Q: The target is a bacterial OB-fold domain-containing protein from Comamonadaceae: MLAGGTAFANPAHAPAAAAAPGGYAGPSSVPVSTVRQLLDSGRDDQQVRLQGRIVSHDGGKHYTFADDSGRIPVEIKARHFPPGRTVGAEQRVELHGEFEKGRHKTEVEVERLVVLN

The starting binder is a nanobody, numbered sequentially along its chain: QVQLQESGGGLVQPGGSLRLSCAASGSTSSDHKMGWYRQTPGNQRELVATIYSNGATRYADSLKGRFTISRENAENTVYLQMNSLKPEDTAIYYCKYRYITSDDTIDRYWGQGTQVTVSS

Computed backbone of the complex, before any changes:
């Protein structure tokens, strides 16, 4: 297994460590961000760690994620959901991914989903 | 639509070098980002490096100094020069293309991957 911290730091922000390669489920050095923080000051390609809920399925691999500060669209491939376990709108989750910034829209491409208890 | 073709993978001994290429064709944009990711079986894809159409680059910290991303200005082709290769660099390497300026949709495209194997 290749384990690596990747940092994709923009000049205006503290260094961000990349999400760990698969299989690692322990602590992460990437600070938790709020949706509001990302929408206000997030940088394209910023590695992100979000805690909240997946509040709707918007078709295909697209969902809406929410925390206490706001909502943001996310892309979650089926393989990132835990097998044999339903993740409902009430389930708290932690998403690891990459913030992607288009001209009028933003999205997080999710690379790992952790169910929180 | 954008189509990506990776090439340049193969078998190499530890300490060796490889140069990967990714050519983008189709409905490309002058304002885009391309990057390299890698993946081992059972693991998430890991960012290796990105390069913007204006030439700006970003690298994974763990690979700093060993890998270099570059682009050919007249072509939609990016390269990944990988030096001092180690067995842990063994992976499928994927090219990613993303438009930077998109009115209502973030469009992203992935190549099919090229295998890099570092083994004696």

A: Every structure and binding effect here is a model's prediction, with nothing measured experimentally.

Q: The first mutant changes the binder's lysine 33 to asparagine and isoleucine 106 to asparagine. What happens?

A: Lys33, in CDR1, forms salt bridges with the target's Asp44 and Asp45, while Ile106, in CDR3, rests against its Glu100 and Glu107. The mutant is much less likely to bind, by the model, and has no reliable pose. Losing a charge pair and a packing side chain together may explain that.

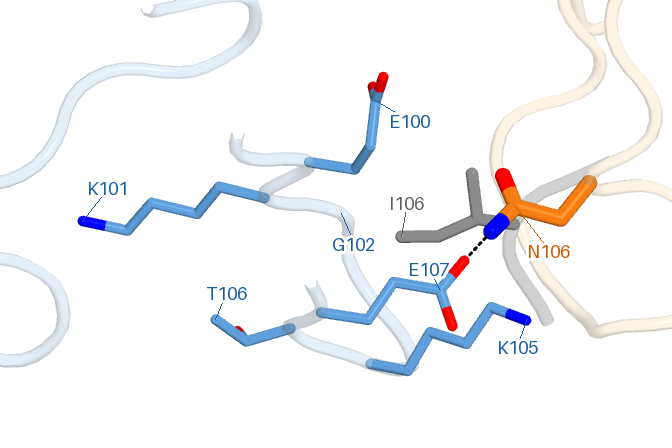
Isoleucine 106 to asparagine near the target's Glu100 and Glu107, with the old side chain gray, the new one orange and target residues blue. These views use one predicted model apiece and draw its polar contacts as dashes; a bond that most other predictions lack is treated as absent in the text.

Q: What about arginine 58 to phenylalanine with isoleucine 106 to threonine?

A: Arg58, in CDR2, has no lasting target contact, and Ile106 packs as before. A much weaker binder is expected, again without a dependable placement. Threonine offers less nonpolar surface, though either mutation could be responsible.

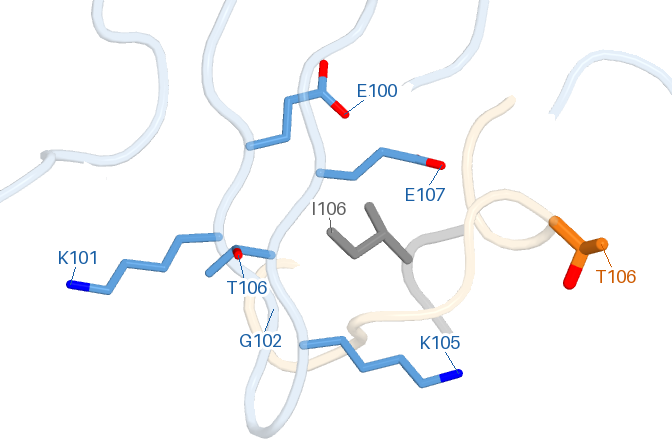
Isoleucine 106 to threonine, overlaid on the parent's pose near the target's Glu100 and Glu107.

Q: And isoleucine 106 to methionine with arginine 108 to tyrosine?

A: Near Ile106, Arg108 makes salt bridges with the target's Glu75, Glu100 and Glu107 and leans on Glu109. This mutant is expected to be a stronger binder and becomes the parent. The pose shifts, and Met106 adds the target's Lys101 to its packing partners. Tyr108 lies against all four glutamates and hydrogen-bonds to Glu107, while the binder's framework gains hydrogen bonds through Tyr37, Arg45 and Trp110. Glutamates have carbon stems as well as charged tips, and a flexible chain and a flat ring may cover those stems well.

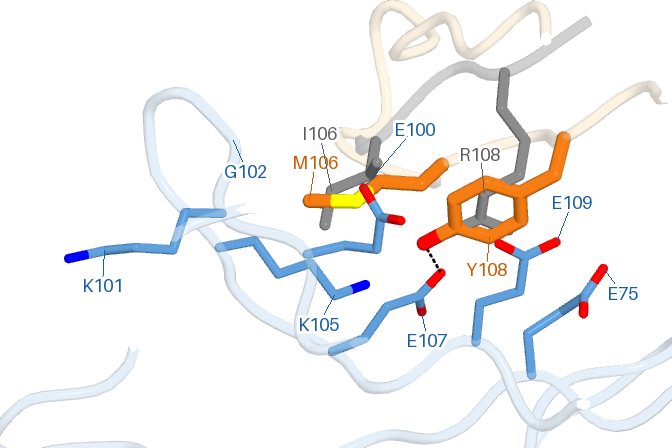
Isoleucine 106 to methionine and arginine 108 to tyrosine, with the target's Glu75, Glu100, Lys101, Glu107 and Glu109.

Q: How does tyrosine 52 to valine with threonine 105 to valine fare?

A: Tyr52, in CDR2, hydrogen-bonds to the target's Asp44, and Thr105, in CDR3, only grazes its His62 and Lys105. By the model, binding is far less likely. The nanobody docks differently, with Val52 lacking a stable contact and Val105 against the target's Lys61 and Lys77. The missing tyrosine hydroxyl may have helped hold the parent's orientation.

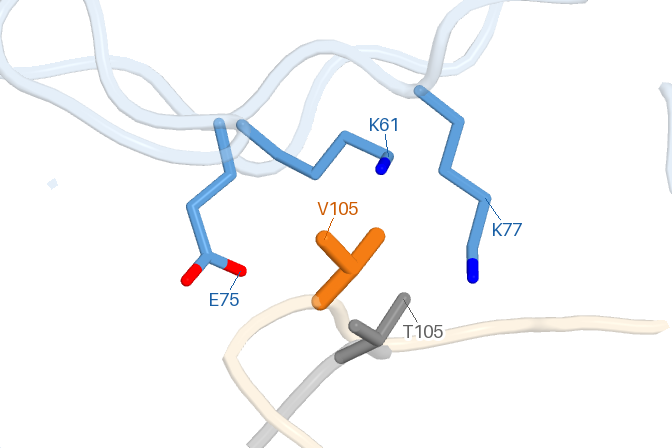
Threonine 105 to valine, with the parent overlaid on the new pose near the target's Lys61, Glu75 and Lys77.

Q: What comes of threonine 105 to isoleucine and methionine 106 to glutamate?

A: Thr105 makes only glancing contact, whereas Met106 lies along the target's Glu100, Lys101 and Glu107. The result is expected to be a much weaker binder, and no trustworthy pose emerges. A negative charge beside two target glutamates is probably repelled.

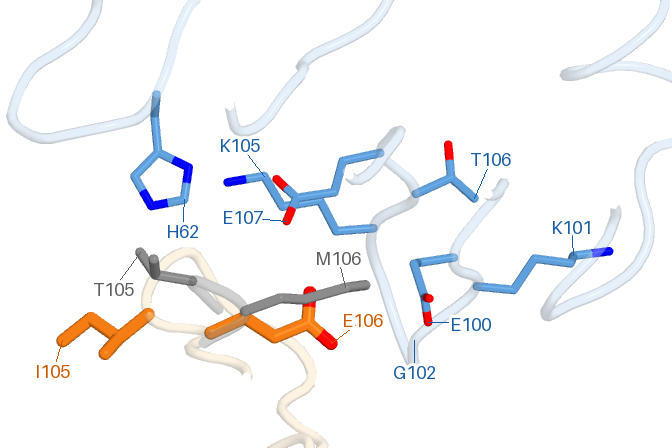
Methionine 106 to glutamate and threonine 105 to isoleucine, overlaid on the parent's pose near the target's His62, Glu100 and Glu107.

Q: Suppose aspartate 31 goes to asparagine and lysine 33 to arginine?

A: Asp31, in CDR1, pairs with the target's Arg103, and Lys33 now bridges its Asp44, Asp45 and Glu100. The model makes this mutant much less likely to bind. In a different pose, Asn31 has no regular partner, and Arg33 keeps Asp45 and Glu100 but misses Asp44. Neutralizing position 31 removes an attraction, and arginine's broader tip may fit poorly despite its charge.

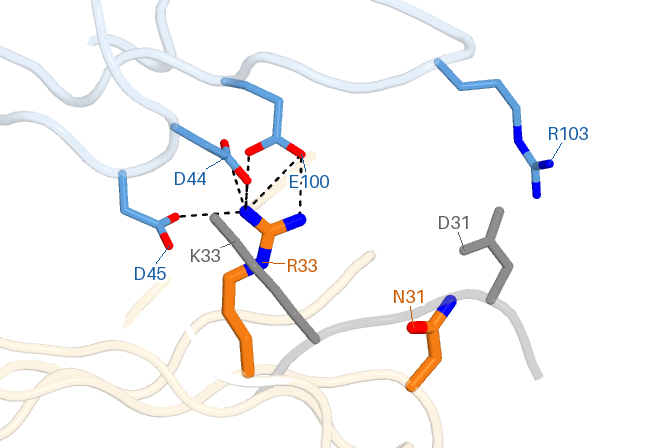
Lysine 33 to arginine and aspartate 31 to asparagine, with the target's Asp44, Asp45, Glu100 and Arg103.

Q: What of tyrosine 52 to phenylalanine with lysine 96 to threonine?

A: Tyr52 bonds to the target's Asp44, and Lys96, in CDR3, forms salt bridges with its Glu98, Glu100 and Glu109. Expect a far weaker binder, which the model cannot place with confidence. Phenylalanine lacks the hydroxyl, and threonine lacks both the reach and the charge to serve that acidic cluster.

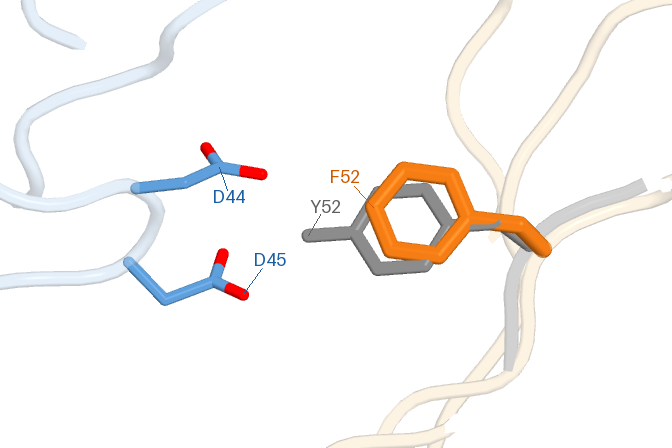
Tyrosine 52 to phenylalanine, overlaid on the parent's pose near the target's Asp44 and Asp45.

Q: And aspartate 31 to glutamate with tyrosine 52 to serine?

A: The old residues engage the target's Arg103 and Asp44, respectively. This one is less likely to bind, by the model. Glu31 preserves the salt bridge, but Ser52 makes no sustained contact, the pose shifts, and the binder's Tyr37 loses its hydrogen bond to the target's Asp45. Serine has a hydroxyl but is probably too short to deliver it.

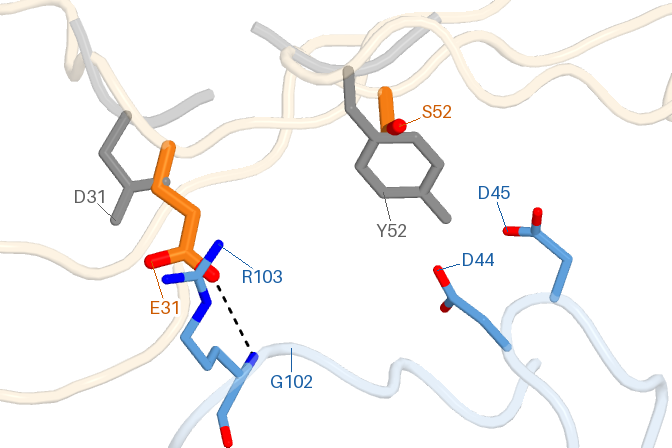
Aspartate 31 to glutamate and tyrosine 52 to serine, with the target's Asp44, Asp45 and Arg103.

Q: How about arginine 98 to asparagine and threonine 105 to glutamine?

A: Arg98, in CDR3, bridges the target's Asp44 and Glu100 and hydrogen-bonds to its Lys101 backbone, while Thr105 brushes the surface. The mutant is expected to be a much weaker binder. It adopts another pose, where Asn98 bonds to the target's Glu109 and Gln105 meets its His62. A short, neutral amide probably cannot tie two acidic segments together as arginine does.

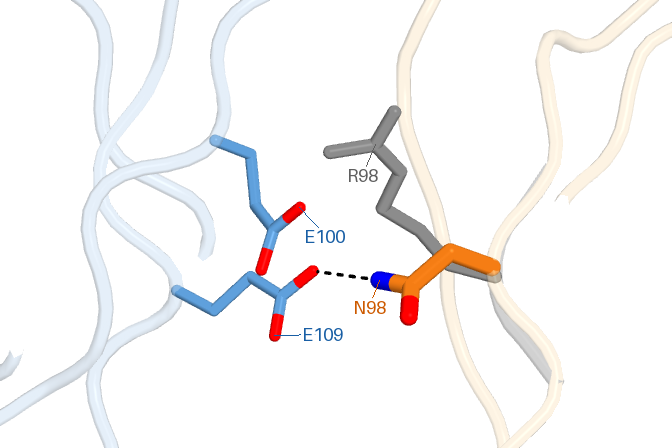
Arginine 98 to asparagine, with the parent overlaid on the new pose near the target's Glu100 and Glu109.

Q: What do aspartate 31 to tyrosine and methionine 106 to leucine do?

A: Asp31 holds the target's Arg103, and Met106 packs against its Glu100, Lys101 and Glu107. Binding becomes far less likely, by the model, with no settled pose. Tyrosine cannot form the salt bridge, and branched leucine may fit less well than methionine, but their effects cannot be separated.

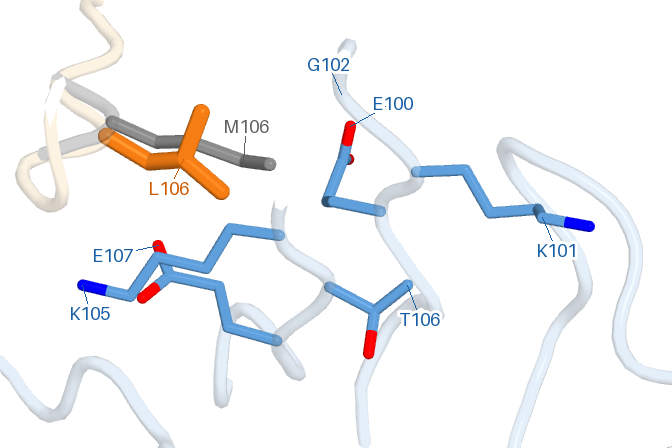
Methionine 106 to leucine, overlaid on the parent's pose near the target's Glu100, Lys101 and Glu107.

Q: And lysine 33 to threonine with threonine 105 to serine?

A: Lys33 sits among the target's Asp44, Asp45 and Glu100, and Thr105 skims its His62 and Lys105. A far weaker binder is expected, and its placement is uncertain. Removing the lysine's charge seems a likelier cause than trimming a methyl group at the edge.

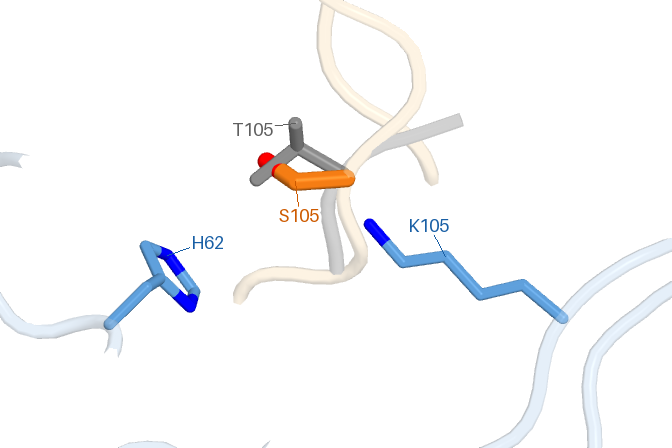
Threonine 105 to serine, overlaid on the parent's pose near the target's His62 and Lys105.

Q: What follows from threonine 57 to isoleucine and aspartate 107 to isoleucine?

A: Neither Thr57 in CDR2 nor Asp107 in CDR3 touches the target consistently. By the model, the mutant is more likely to bind, so it is the new parent. The isoleucines make no lasting contact either, but the pose shifts. The binder's Gln44 gains a hydrogen bond to the target's Val48 backbone, and its Arg45 gains a salt bridge to Glu98 and a backbone hydrogen bond to Glu111. The effect looks indirect, perhaps from stabilized strands or less negative charge near an acidic target.

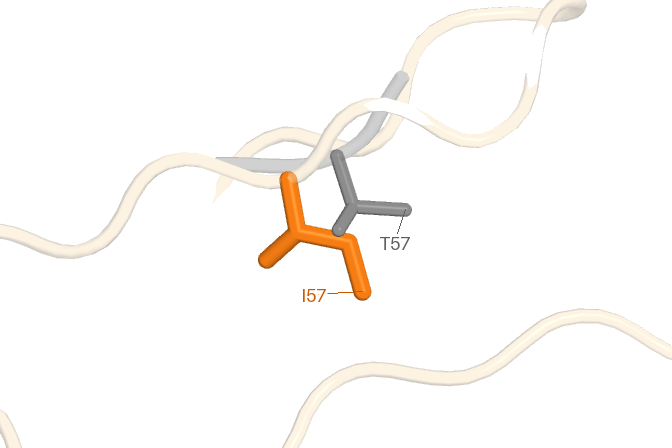
Threonine 57 to isoleucine, with no target residue near enough to draw.

Q: What about lysine 96 to serine and tyrosine 108 to aspartate?

A: Lys96 now bridges the target's Asp45, Glu100 and Glu109. Tyr108 covers its Glu75, Glu100 and Glu109 and bonds to Glu107. This is expected to be a much weaker binder, with no convincing pose. Removing a positive charge and adding a negative one probably turns attraction into repulsion here.

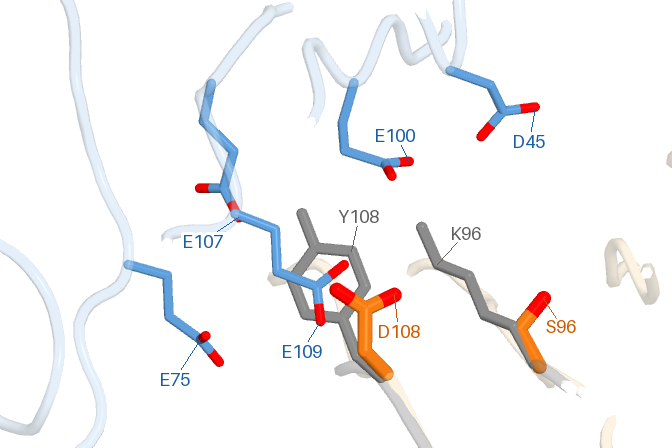
Tyrosine 108 to aspartate and lysine 96 to serine, overlaid on the parent's pose near the target's Asp45, Glu75, Glu100, Glu107 and Glu109.

Q: How do aspartate 31 to tyrosine and isoleucine 100 to tyrosine fare?

A: Asp31 pairs with the target's Arg103, and Ile100, in CDR3, rests on its Gly102. The pair leaves the nanobody much less likely to bind, by the model. The tyrosines pack against those same partners, but the salt bridge at 31 goes, along with the recently gained Gln44 and Arg45 bonds. Bulky rings against this target loop may disturb the framework's seating, despite new salt bridges elsewhere.

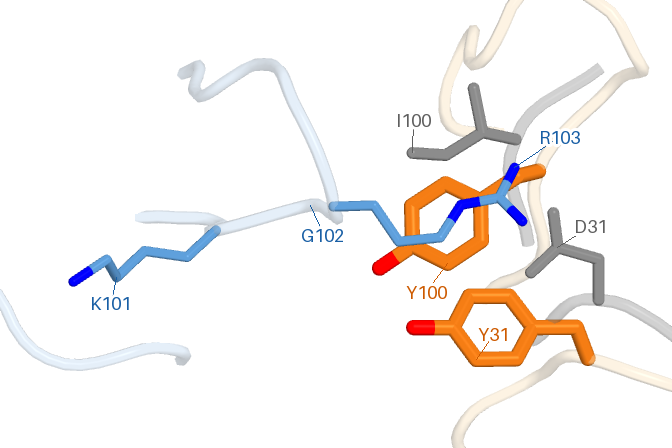
Isoleucine 100 to tyrosine and aspartate 31 to tyrosine, with the target's Lys101, Gly102 and Arg103.

Q: And isoleucine 100 to phenylalanine with tyrosine 108 to phenylalanine?

A: Ile100 touches the target's Gly102, and Tyr108 combines glutamate packing with a hydrogen bond to its Glu107. The expectation is a far weaker binder. Both rings keep the packing, but that bond disappears, and the binder's Gln44 loses its hold on the target's Gln47, Val48 and Gly97. The missing hydroxyl may matter, as may another aromatic at 100.

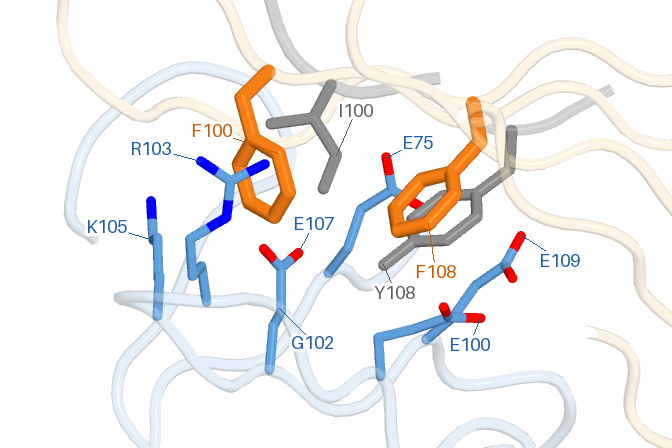
Tyrosine 108 to phenylalanine and isoleucine 100 to phenylalanine, with the target's Glu75, Glu100, Gly102, Glu107 and Glu109.

Q: What happens with threonine 105 to phenylalanine and methionine 106 to histidine?

A: Thr105 just reaches the target's His62, and Met106 lies on its Glu100 and Glu107. The model finds binding much less likely. Phe105 packs against His62, and His106 keeps both glutamates while bonding to the target's Lys105 backbone. However, the pose shifts, and the binder's Gln44 and Arg45 lose contacts. The local gains may come at the framework's expense.

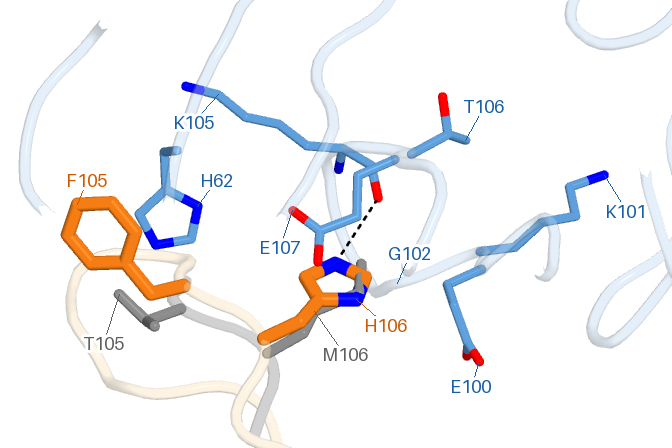
Methionine 106 to histidine and threonine 105 to phenylalanine, with the target's His62, Glu100, Lys105 and Glu107.

Q: What of histidine 32 to tyrosine and methionine 34 to isoleucine?

A: Both flank Lys33 in CDR1, without persistent target contacts. The mutant is expected to be a stronger binder and takes over as parent. Neither new residue engages the target, and the binder's Gln44 and Thr50 each lose a contact, so the interface does not explain the gain. Better support for CDR1 is one possibility.

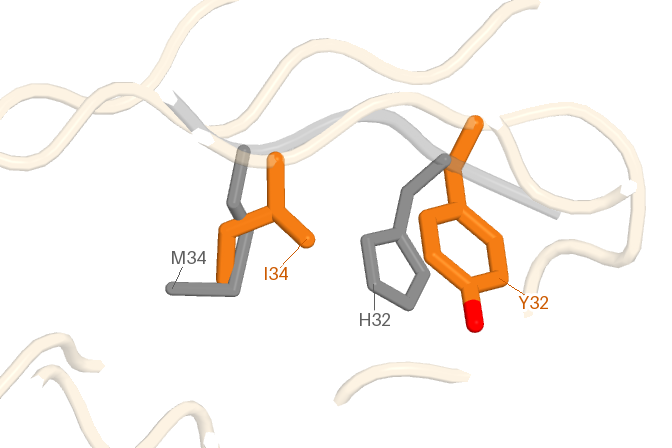
Histidine 32 to tyrosine and methionine 34 to isoleucine, with no target residue close enough to show.

Q: And methionine 106 to isoleucine with tyrosine 108 to arginine?

A: Met106 packs on the target's Glu100, Lys101 and Glu107, and Tyr108 covers the glutamate cluster, bonding to Glu107. Restoring these starting residues makes binding far less likely, by the model. Arg108 forms salt bridges with Glu75, Glu100, Glu107 and Glu109, yet Ile106 only skims the target, and the binder's Gln39, Arg58 and Lys96 lose contacts. Fit seems to outweigh added charge here.

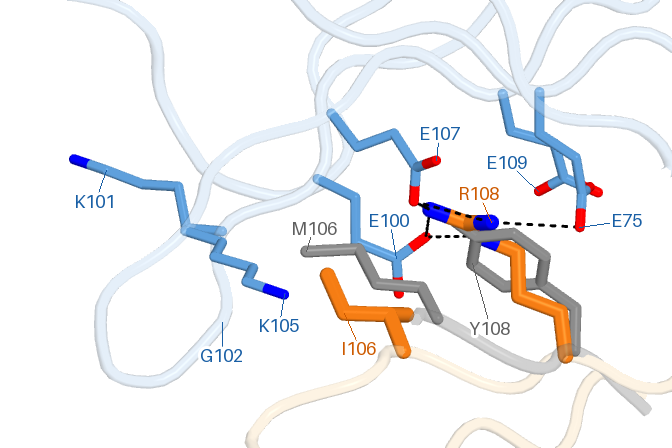
Tyrosine 108 to arginine and methionine 106 to isoleucine, with the target's Glu75, Glu100, Lys101, Glu107 and Glu109.

Q: Which design is best overall?

A: It carries Tyr32, Ile34, Ile57, Met106, Ile107 and Tyr108, has a confidently predicted interface, and is expected to be a much stronger binder than the start: QVQLQESGGGLVQPGGSLRLSCAASGSTSSDYKIGWYRQTPGNQRELVATIYSNGAIRYADSLKGRFTISRENAENTVYLQMNSLKPEDTAIYYCKYRYITSDDTMIYYWGQGTQVTVSS

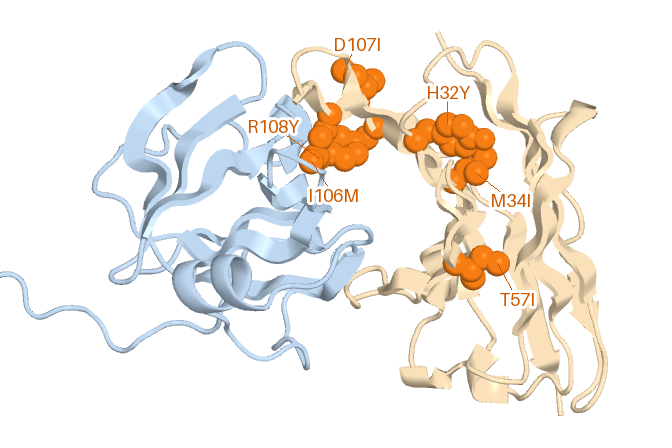
The final complex, with the target pale blue, the binder pale orange and side chains that differ from the start as orange spheres.

Q: What does this target want from a binder?

A: Every mutant pairs two mutations, so preferences at single positions are inferences. The predictions favor Lys33, Lys96 and Arg98 as positive partners for the target's Asp44, Asp45, Glu100 and Glu109. They also favor an acid at binder position 31 for the target's Arg103, and Tyr52's long-reaching hydroxyl for its Asp44.

Over the target's Glu100 and Glu107, flexible Met106 and aromatic, hydrogen-bonding Tyr108 are preferred together. The binder's framework contributes too, with Tyr37, Gln39, Gln44, Arg45 and Trp110 lying along the target's strands. Tyr32 with Ile34, and Ile57 with Ile107, appear to help indirectly.

The predictions argue against short, neutral replacements for the central positive residues, acids at binder positions 106 or 108, and aromatics at 31 or 100. No mutant replacing Thr105 improves on its parent. Above all, they disfavor local contacts gained at the cost of the wider fit, even when those contacts are salt bridges.